# Antibody contacts on an acidic face of a helix-turn-helix regulator

Carboxylates are costly to bury: a binder that strips their water must supply polar partners in return, while still fitting the nonpolar groups between them. That is the problem at this site on a helix-turn-helix transcriptional regulator from an unclassified Rhizobium, where acidic side chains lie among small and aliphatic residues on helices and adjoining loops. The binder is an antibody Fv, numbered sequentially along each chain. All structures and binding outcomes here are computed, and none is measured.

Target sequence: MSSQISAYSKRSMPDLNDAELSILRLAANGYNSSRIAKETGIEIEGVKSAMQSAQIKLGATNGLQAVSIAIRCGYIGMERR

Starting Fv: VH: EVQLVESGGGLVQPGGSLRLSCAASGFTFSDYYFVWVRQAPGKGLEWVAFIRSSDGTTYYADTMKGRFTISRDNSKNTLYLQMNSLRAEDTAVYYCTRLNVWTSYARVWGQGTLVTVSS VL: DIQMTQSPSSLSASVGDRVTITCSASSSVFLLYWYQQKPGKSPKPWIYRTSNLHSGVPSRFSGSGSGTDFTLTISSLQPEDFATYYCQHGYLLRWTFGQGTKVEIK

The two are predicted to dock like this:
């Protein structure tokens, strides 16, 4: 029930760490894992692990959904230009 | 207790060299990334160099490229900054700081070591 | 190659004053941190990810902003708040600090 998730999102929102936030932000701007690794200094395996951790924390089935949830819940900004 | 202690600072002539050390205790040194940050007297903070835990990959500020080398010795729990071809503008307090990918900002700082480059 | 400009560079204020410090970036940033530094001491982490107070930071401090413009506010200045405050952007690499804002007693 997507409406129940929406109703409770602010009460039990998991804390995302700096890696997870940085990676989600860059993914939202269209960066792939290789480019994210170059921009952040994280090893590419670390990028993939942090994305997977973010997916688990956010209850997402893939990276695209994780980005969508992160924007809707306010973890990352909606600034697109 | 988590501690970082810088040493090796002092007075050196222009063109000289100096090696700074940062001794770490109270945590598993090999799990962490490290950064050197400096501050000229009466001035702001400047990022100098970065080294990561996994493969020792390094990155440097453009102004230090070719002159400074960051390194680590995990068996001694010690971070180093080798500074060559020193200039007057390198006069600063040098801090080491500990990071990991989860807490990337400078949460743990050493007390700093002063490097003075003067004729 | 993002530059961070703090305003003002220094200010004088009395105990009890409301103080606002700004940090402006040359282009959009998303991870912004604040540090407090007292003379002769290393910087202390103060505010992380724009608005989150680091452990032990008094609730009179707040942070806000997004994109290119960020603020640190002290709602009622106390004697222990006289220090230099720095903003910083950057994840693991290429940290850029503002030039600092010195808060002095009037």
């Amino acid at each position: 029930m997507s409406s129940q998730i929406s109703a409770y999102s602010k009460r039990s929102m998991p804390d995302l760490n700096d890696a997870e936030l940085s990676i989600l932000r860059l993914a939202a701007n269209g960066y792939n894992s290789s480019r994210i690794a170059k921009e952040t200094g994280i090893e590419i395996e670390g990028v993939k692990s942090a994305m997977q951790s973010a997916q688990i924390k956010l209850g997402a089935t893939n990276g695209l959904q994780a980005v969508s949830i992160a924007i809707r819940c306010g973890y990352i900004g909606m600034e697109r230009r | 207790e988590v501690q970082l202690v810088e040493s090796g600072g002092g007075l050196v002539q222009p063109g000289g060299s100096l090696r700074l050390s940062c001794a770490a205790s109270g945590f598993t040194f090999s799990d962490y990334y490290f950064v050197w940050v400096r501050q000229a007297p009466g001035k702001g903070l400047e990022w100098v160099a970065f080294i990561r835990s996994s493969d020792g990959t390094t990155y440097y500020a453009d102004t230090m490229k070719g002159r400074f080398t960051i390194s680590r010795d995990n068996s001694k729990n010690t971070l180093y900054l080798q500074m060559n071809s020193l200039r007057a503008e390198d006069t600063a307090v040098y801090y080491c700081t500990r990071l990991n990918v989860w807490t990337s900002y400078a949460r743990v700082w050493g007390q700093g070591t002063l490097v003075t480059v003067s004729s | 190659d993002i530059q961070m400009t703090q305003s003002p560079s220094s200010l004088s204020a009395s105990v009890g004053d409301r103080v606002t410090i700004t940090c402006s970036a040359s282009s959009s940033v998303f991870l912004l941190y604040w540090y407090q530094q007292k003379p002769g001491k290393s910087p202390k982490p103060w505010i992380y990810r724009t608005s989150n107070l680091h452990s032990g930071v008094p609730s009179r401090f707040s942070g806000s902003g997004s994109g290119t413009d960020f603020t640190l506010t002290i709602s009622s200045l106390q004697p222990e708040d006289f220090a230099t405050y720095y903003c910083q952007h950057g994840y693991l690499l290429r940290w850029t600090f503002g030039q600092g804002t010195k808060v002095e007693i009037k």

In the starting model, heavy-chain Y33, R52 and S54 gather around target G41 and E43. Heavy-chain S104 and light-chain Y33 and R49 engage target D18, and light-chain Y91 lies between these groups. Each round makes replacements in the running best, initially this Fv.

## CDR-L3 and the polar contacts around it

Round 1 combines heavy-chain S54D with light-chain Y91L, and predicted binding is reduced. Originally the serine hydrogen-bonds to target E43, and the tyrosine rests against target D18, A19, S22, T40 and I42. The variant cannot be placed reliably. Aspartate may repel E43, and leucine may cover the broad patch poorly, but the effects cannot be separated. The starting Fv is kept.

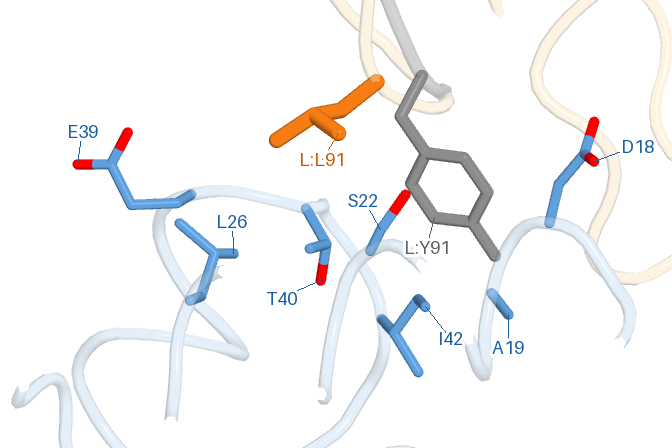
Light-chain Y91L near target D18, A19, S22, T40 and I42, with the old side chain gray, the new one orange and target residues blue, as in all close-ups. Dashes in these pictures mark polar contacts in a single prediction; the text counts only contacts that most of the models share.

In round 2, heavy-chain Y59N with light-chain Y33F, Y91L and R94M is expected to hurt, and is not retained. Heavy-chain Y59 only grazes target G41. On the light chain, however, the replacements remove the hydroxyl bonded to target D18, the central ring, and the arginine bonded to the target E39 backbone. No dependable binding mode remains to show which loss matters.

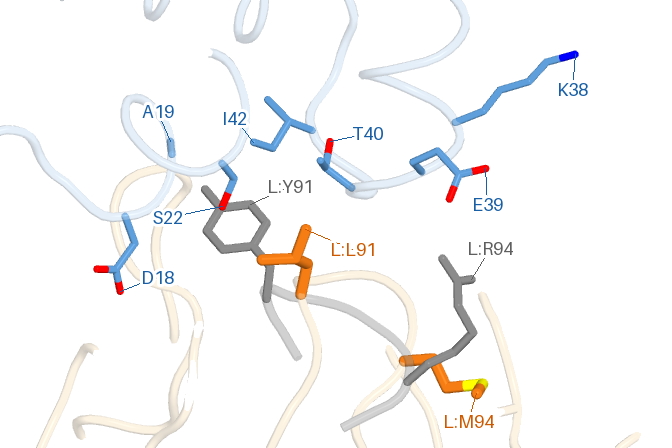
Light-chain Y91L and R94M with target D18, A19, S22, E39, T40 and I42.

With heavy-chain Y33D and S104D in round 3, computed binding goes down, and the pair is dropped. The original hydroxyls hydrogen-bond to target E43 and D18, respectively. Each replacement would set one carboxylate against another, so repulsion is a plausible cause, although the modelled complex is too uncertain to confirm it.

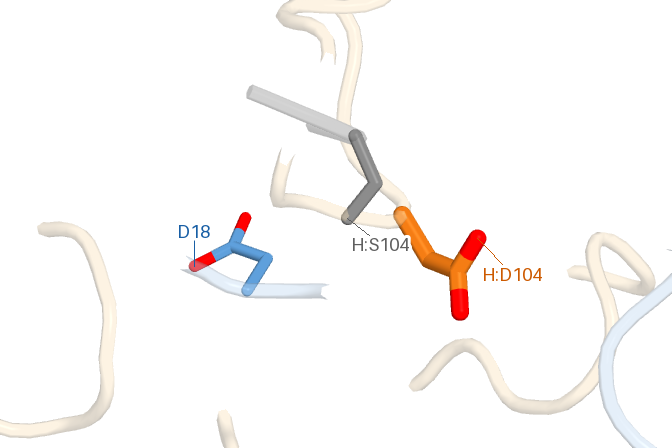
Heavy-chain S104D beside target D18, with the variant laid onto the earlier design's pose.

Round 4 tests heavy-chain Y59H and light-chain R94N, leaving predicted binding essentially unchanged. The histidine brushes target K38 where the tyrosine brushed G41, and the asparagine loses the bond to the target E39 backbone without finding another lasting contact. That bond appears dispensable in this setting. The running best stays as it is.

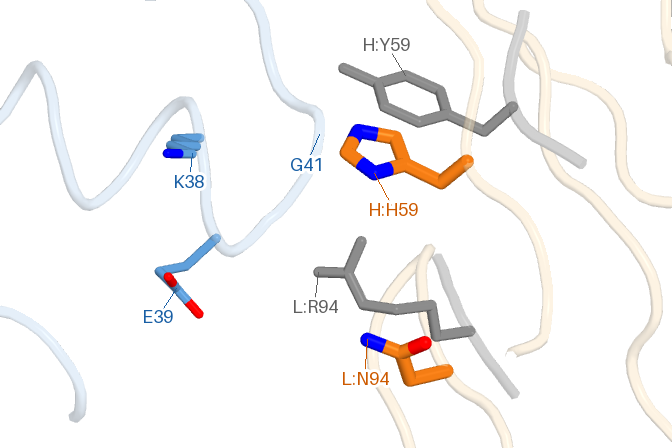
Light-chain R94N and heavy-chain Y59H near target K38, E39 and G41.

## The surface from S22 to E43

Light-chain Y91G and L92P, in round 5, are predicted to destabilize the complex and are set aside. Glycine removes the whole ring from the central patch, while proline constrains the backbone at a position that only skims target T40, G41 and I42. Lost packing or a reshaped CDR-L3 could explain why no convincing complex forms in the model.

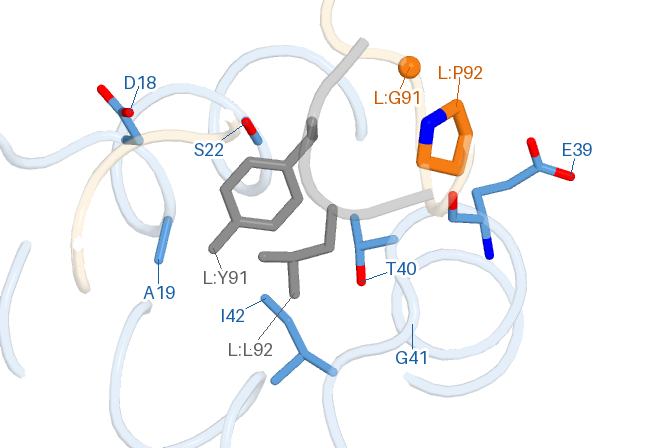
Light-chain Y91G and L92P, overlaid on the earlier pose, with target D18, A19, S22, T40, G41 and I42.

Round 6, heavy-chain R52K with S54I, is inferior by the score and is not kept. The arginine hydrogen-bonds to the target G41 backbone and lies along E43, next to the serine. Lysine keeps the charge but lacks the flat guanidinium group, and isoleucine cannot donate the serine's bond to E43. Either might matter, as the variant's placement is unresolved.

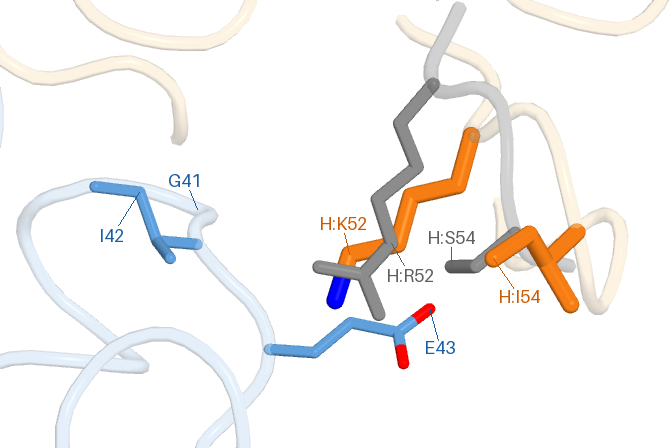
Heavy-chain R52K and S54I beside target G41, I42 and E43.

Round 7 brings heavy-chain Y33F and R52F together with light-chain F30L and Y91V, and computed binding falls. The heavy-chain replacements remove donors to target E43 and G41. The light-chain ones shrink the side chains covering target S22 and R25 and the central patch. With no trustworthy structure, the cause cannot be narrowed further. The starting Fv remains the running best.

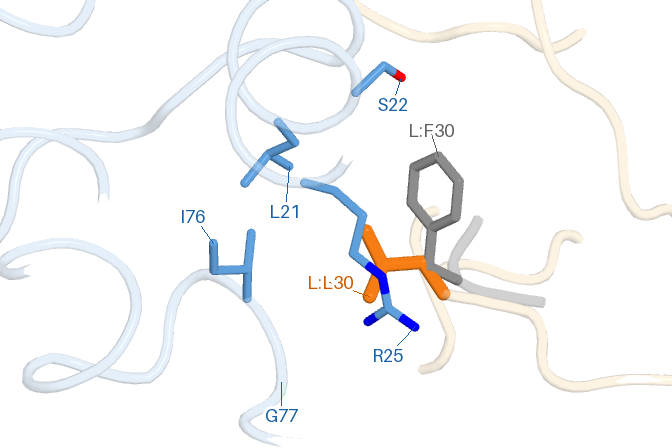
Light-chain F30L, superimposed on the earlier pose, with target L21, S22, R25, I76 and G77.

## The central patch and the N17–D18 turn

Heavy-chain S54N and light-chain Y91W are expected to hurt in round 8, and neither is carried forward. Both seem conservative, since asparagine can still donate to target E43 and tryptophan is still aromatic. Both are also larger than the residues they replace, so crowding is possible, but the model settles on no clear arrangement.

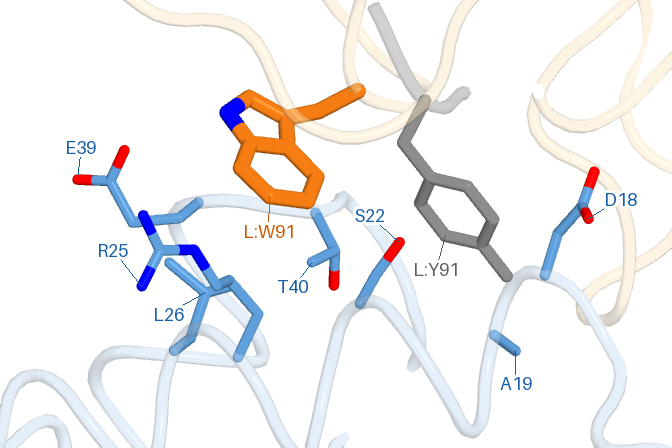
Light-chain Y91W among target D18, A19, S22, R25 and T40.

In round 9, heavy-chain W102D and light-chain S28A improve predicted binding, and both enter the running best. Like the tryptophan, the aspartate lies against target N17 and keeps a backbone-to-backbone hydrogen bond with D18, so the large ring appears unnecessary. The alanine, like the serine, scarcely reaches target R25 and E79.

Elsewhere, heavy-chain F50 meets target G41, heavy-chain Y59 bonds to the target K38 backbone, and light-chain Y33 gains packing against target D18. This suggests a small adjustment in seating that cannot be assigned to either replacement alone.

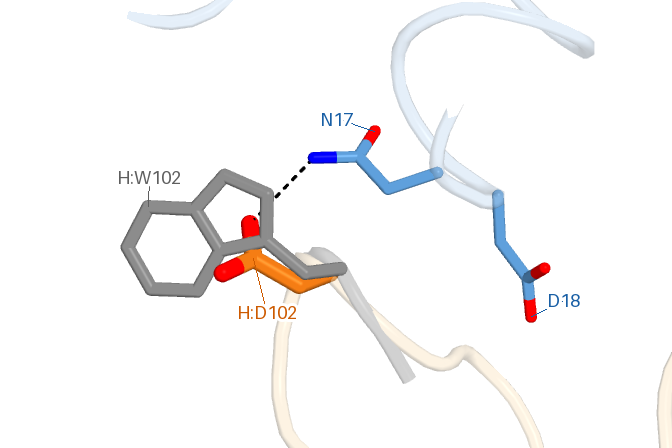
Heavy-chain W102D beside target N17 and D18.

Round 10 pairs heavy-chain R52K with light-chain L92V, and computed binding drops sharply, so the running best stands. The leucine makes only glancing contact with target T40, G41 and I42, whereas the arginine bonds to the G41 backbone. As in round 6, a lysine-bearing variant cannot be docked with confidence. This points toward a need for arginine, though R52K is never tested alone.

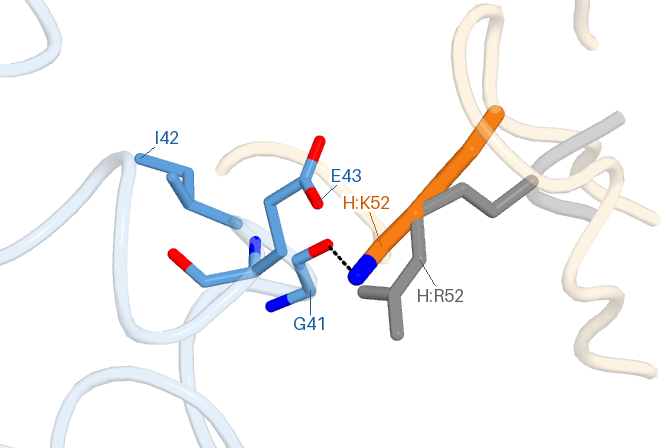
Heavy-chain R52K with target G41, I42 and E43.

Light-chain S27T and Y91D, in round 11, are predicted to destabilize the complex severely and are discarded. The serine has no persistent target contact, making the tyrosine the likelier source of the loss. Aspartate would leave target A19 and I42 poorly covered and bring negative charge near D18. The variant's own contacts cannot be determined.

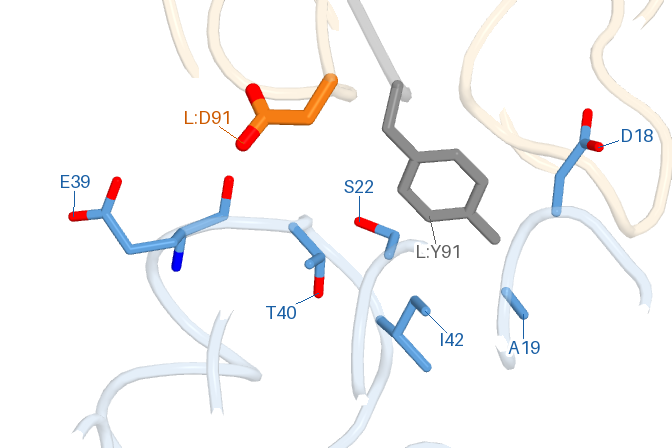
Light-chain Y91D, laid onto the earlier pose, near target D18, A19, S22, T40 and I42.

## CDR-L1 and the R25 flank

Round 12 introduces heavy-chain V101P and light-chain F30E, a pair that is superior by the score and becomes part of the running best. The phenylalanine lay against target L21, S22 and R25. Glutamate instead forms a salt bridge with R25, contacts I76 and hydrogen-bonds to the G77 backbone, so its charge suits this basic spot on an acidic face.

Proline keeps the valine's contact with target I42, restores a backbone bond to A19 seen in the starting model, and may stiffen CDR-H3. Packing against target E43 passes from heavy-chain Y33 to S54. Both replacements could contribute.

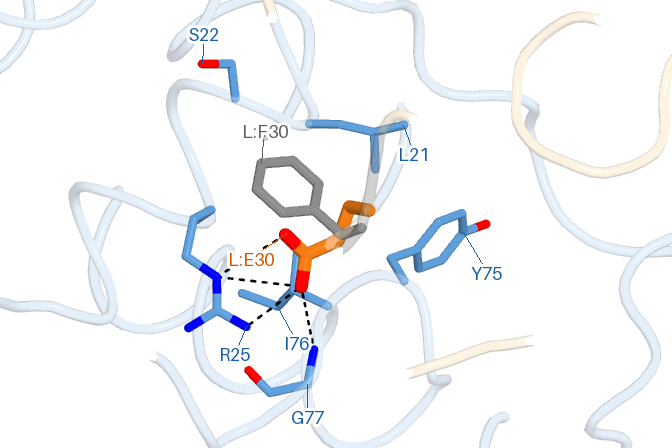
Light-chain F30E with target L21, S22, R25, I76 and G77.

With light-chain E30M and Y33H in round 13, predicted binding is greatly reduced, and the running best is retained. Methionine still touches target R25 and I76 but loses the salt bridge and the G77 bond. Histidine hardly reaches target D18, to which the tyrosine was bonded.

Heavy-chain S104 gains packing against target D18, but hydrogen bonds vanish from heavy-chain P101 and D102 and light-chain R94 to target A19, N17 and E39, respectively. Nonpolar contact apparently cannot compensate for these polar losses.

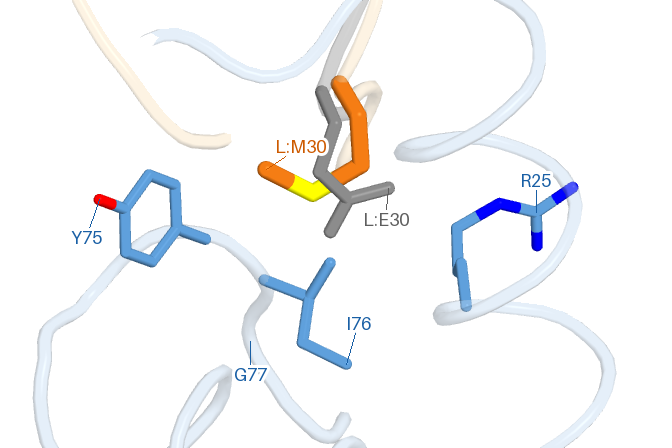
Light-chain E30M near target R25, Y75, I76 and G77.

Round 14 combines heavy-chain S54D and D102W with light-chain E30F and Y91L, and is expected to hurt badly. It repeats the round 1 pair while giving up the side-chain bonds from heavy-chain D102 to target N17 and from light-chain E30 to target R25 and G77. The prediction yields no credible complex, and none of the four is kept.

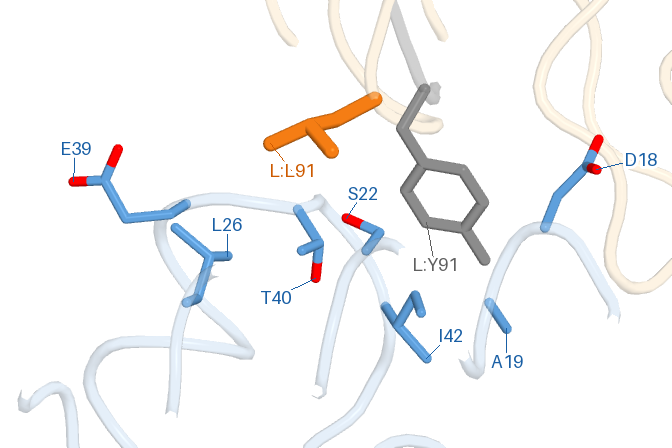
Light-chain Y91L, overlaid on the earlier pose, with target D18, A19, S22, T40 and I42.

## The rim and the neighbors of D18

In round 15, heavy-chain S54L, T103P and Y105K with light-chain L92W send computed binding far down and are dropped. Leucine removes a donor to target E43. The other positions barely meet the target, the heavy-chain pair at D18 and the light-chain leucine at T40 to I42. Proline could distort CDR-H3 and tryptophan could crowd that surface, but no reliable model tests these ideas.

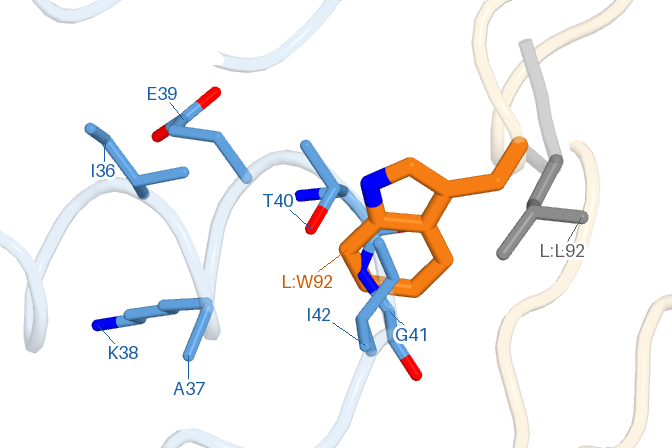
Light-chain L92W, superimposed on the earlier pose, beside target E39, T40, G41 and I42.

Round 16 makes heavy-chain T103Y and light-chain A28I, T50A and N52K, which together are predicted to stabilize the complex and are all carried forward. Isoleucine lies against target G77, M78 and E79, where alanine only brushed E79 and R80. Lysine forms a salt bridge with target D15 from a position that had no stable contact.

Heavy-chain position 103 still only grazes target D18, and light-chain position 50 stays out of contact. The isoleucine and lysine are thus the likeliest contributors, though neither is isolated.

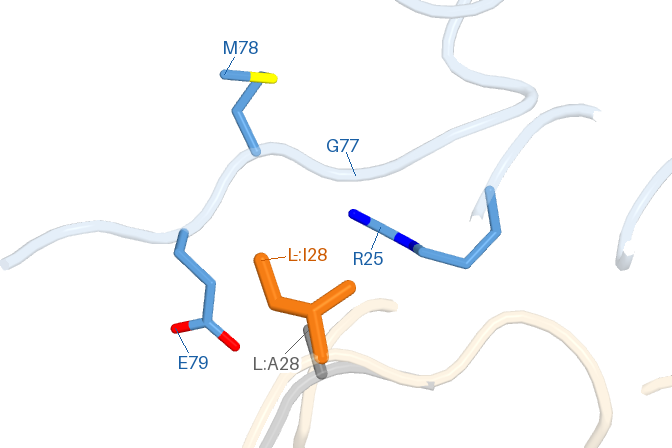
Light-chain A28I with target R25, G77, M78 and E79.

Light-chain H54Q and Y91F, in round 17, leave computed binding about level and are not adopted. Neither residue at position 54 engages the target. Phenylalanine keeps contact with target D18, A19 and I42 but loses S22 and T40. Heavy-chain F50 and light-chain L92 gain contacts with target G41 and I42, while heavy-chain P101 loses its bond to target A19 and D102 its packing on target N17. The tyrosine hydroxyl appears dispensable when the ring remains.

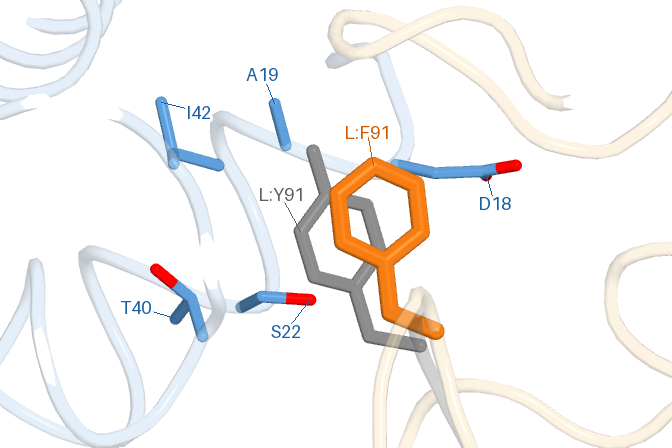
Light-chain Y91F near target D18, A19, S22, T40 and I42.

## What the predictions favor

The best design is that of round 16, far superior to the start by the score and with a confidently modelled interface. It carries heavy-chain V101P, W102D and T103Y and light-chain S28I, F30E, T50A and N52K.

Final Fv: VH: EVQLVESGGGLVQPGGSLRLSCAASGFTFSDYYFVWVRQAPGKGLEWVAFIRSSDGTTYYADTMKGRFTISRDNSKNTLYLQMNSLRAEDTAVYYCTRLNPDYSYARVWGQGTLVTVSS VL: DIQMTQSPSSLSASVGDRVTITCSASSIVELLYWYQQKPGKSPKPWIYRASKLHSGVPSRFSGSGSGTDFTLTISSLQPEDFATYYCQHGYLLRWTFGQGTKVEIK

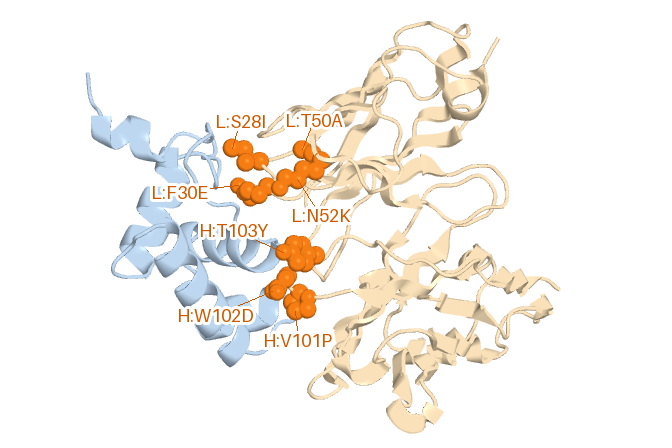
The final complex, with the target pale blue, the binder pale orange and side chains that differ from the start as orange spheres.

The predictions favor a tyrosine or phenylalanine ring at light-chain 91, over target D18, A19 and I42. Around it, they favor donors and cations for the target's acids: heavy-chain S104 and light-chain Y33 and R49 at D18, light-chain R49 and K52 at D15, and heavy-chain Y33, R52 and S54 at G41 and E43. Acidic side chains fit where the target offers a partner, with light-chain E30 at R25 and heavy-chain D102 at N17. Heavy-chain P101 suits the backbone contact with target A19, and light-chain I28 extends nonpolar coverage to target G77–E79.

Because every replacement is tested in company, these assignments remain inferences. The predictions argue against pointing carboxylates at target D18 or E43, removing the donors to those residues, substituting heavy-chain R52, or making the ring at light-chain 91 smaller, larger or charged.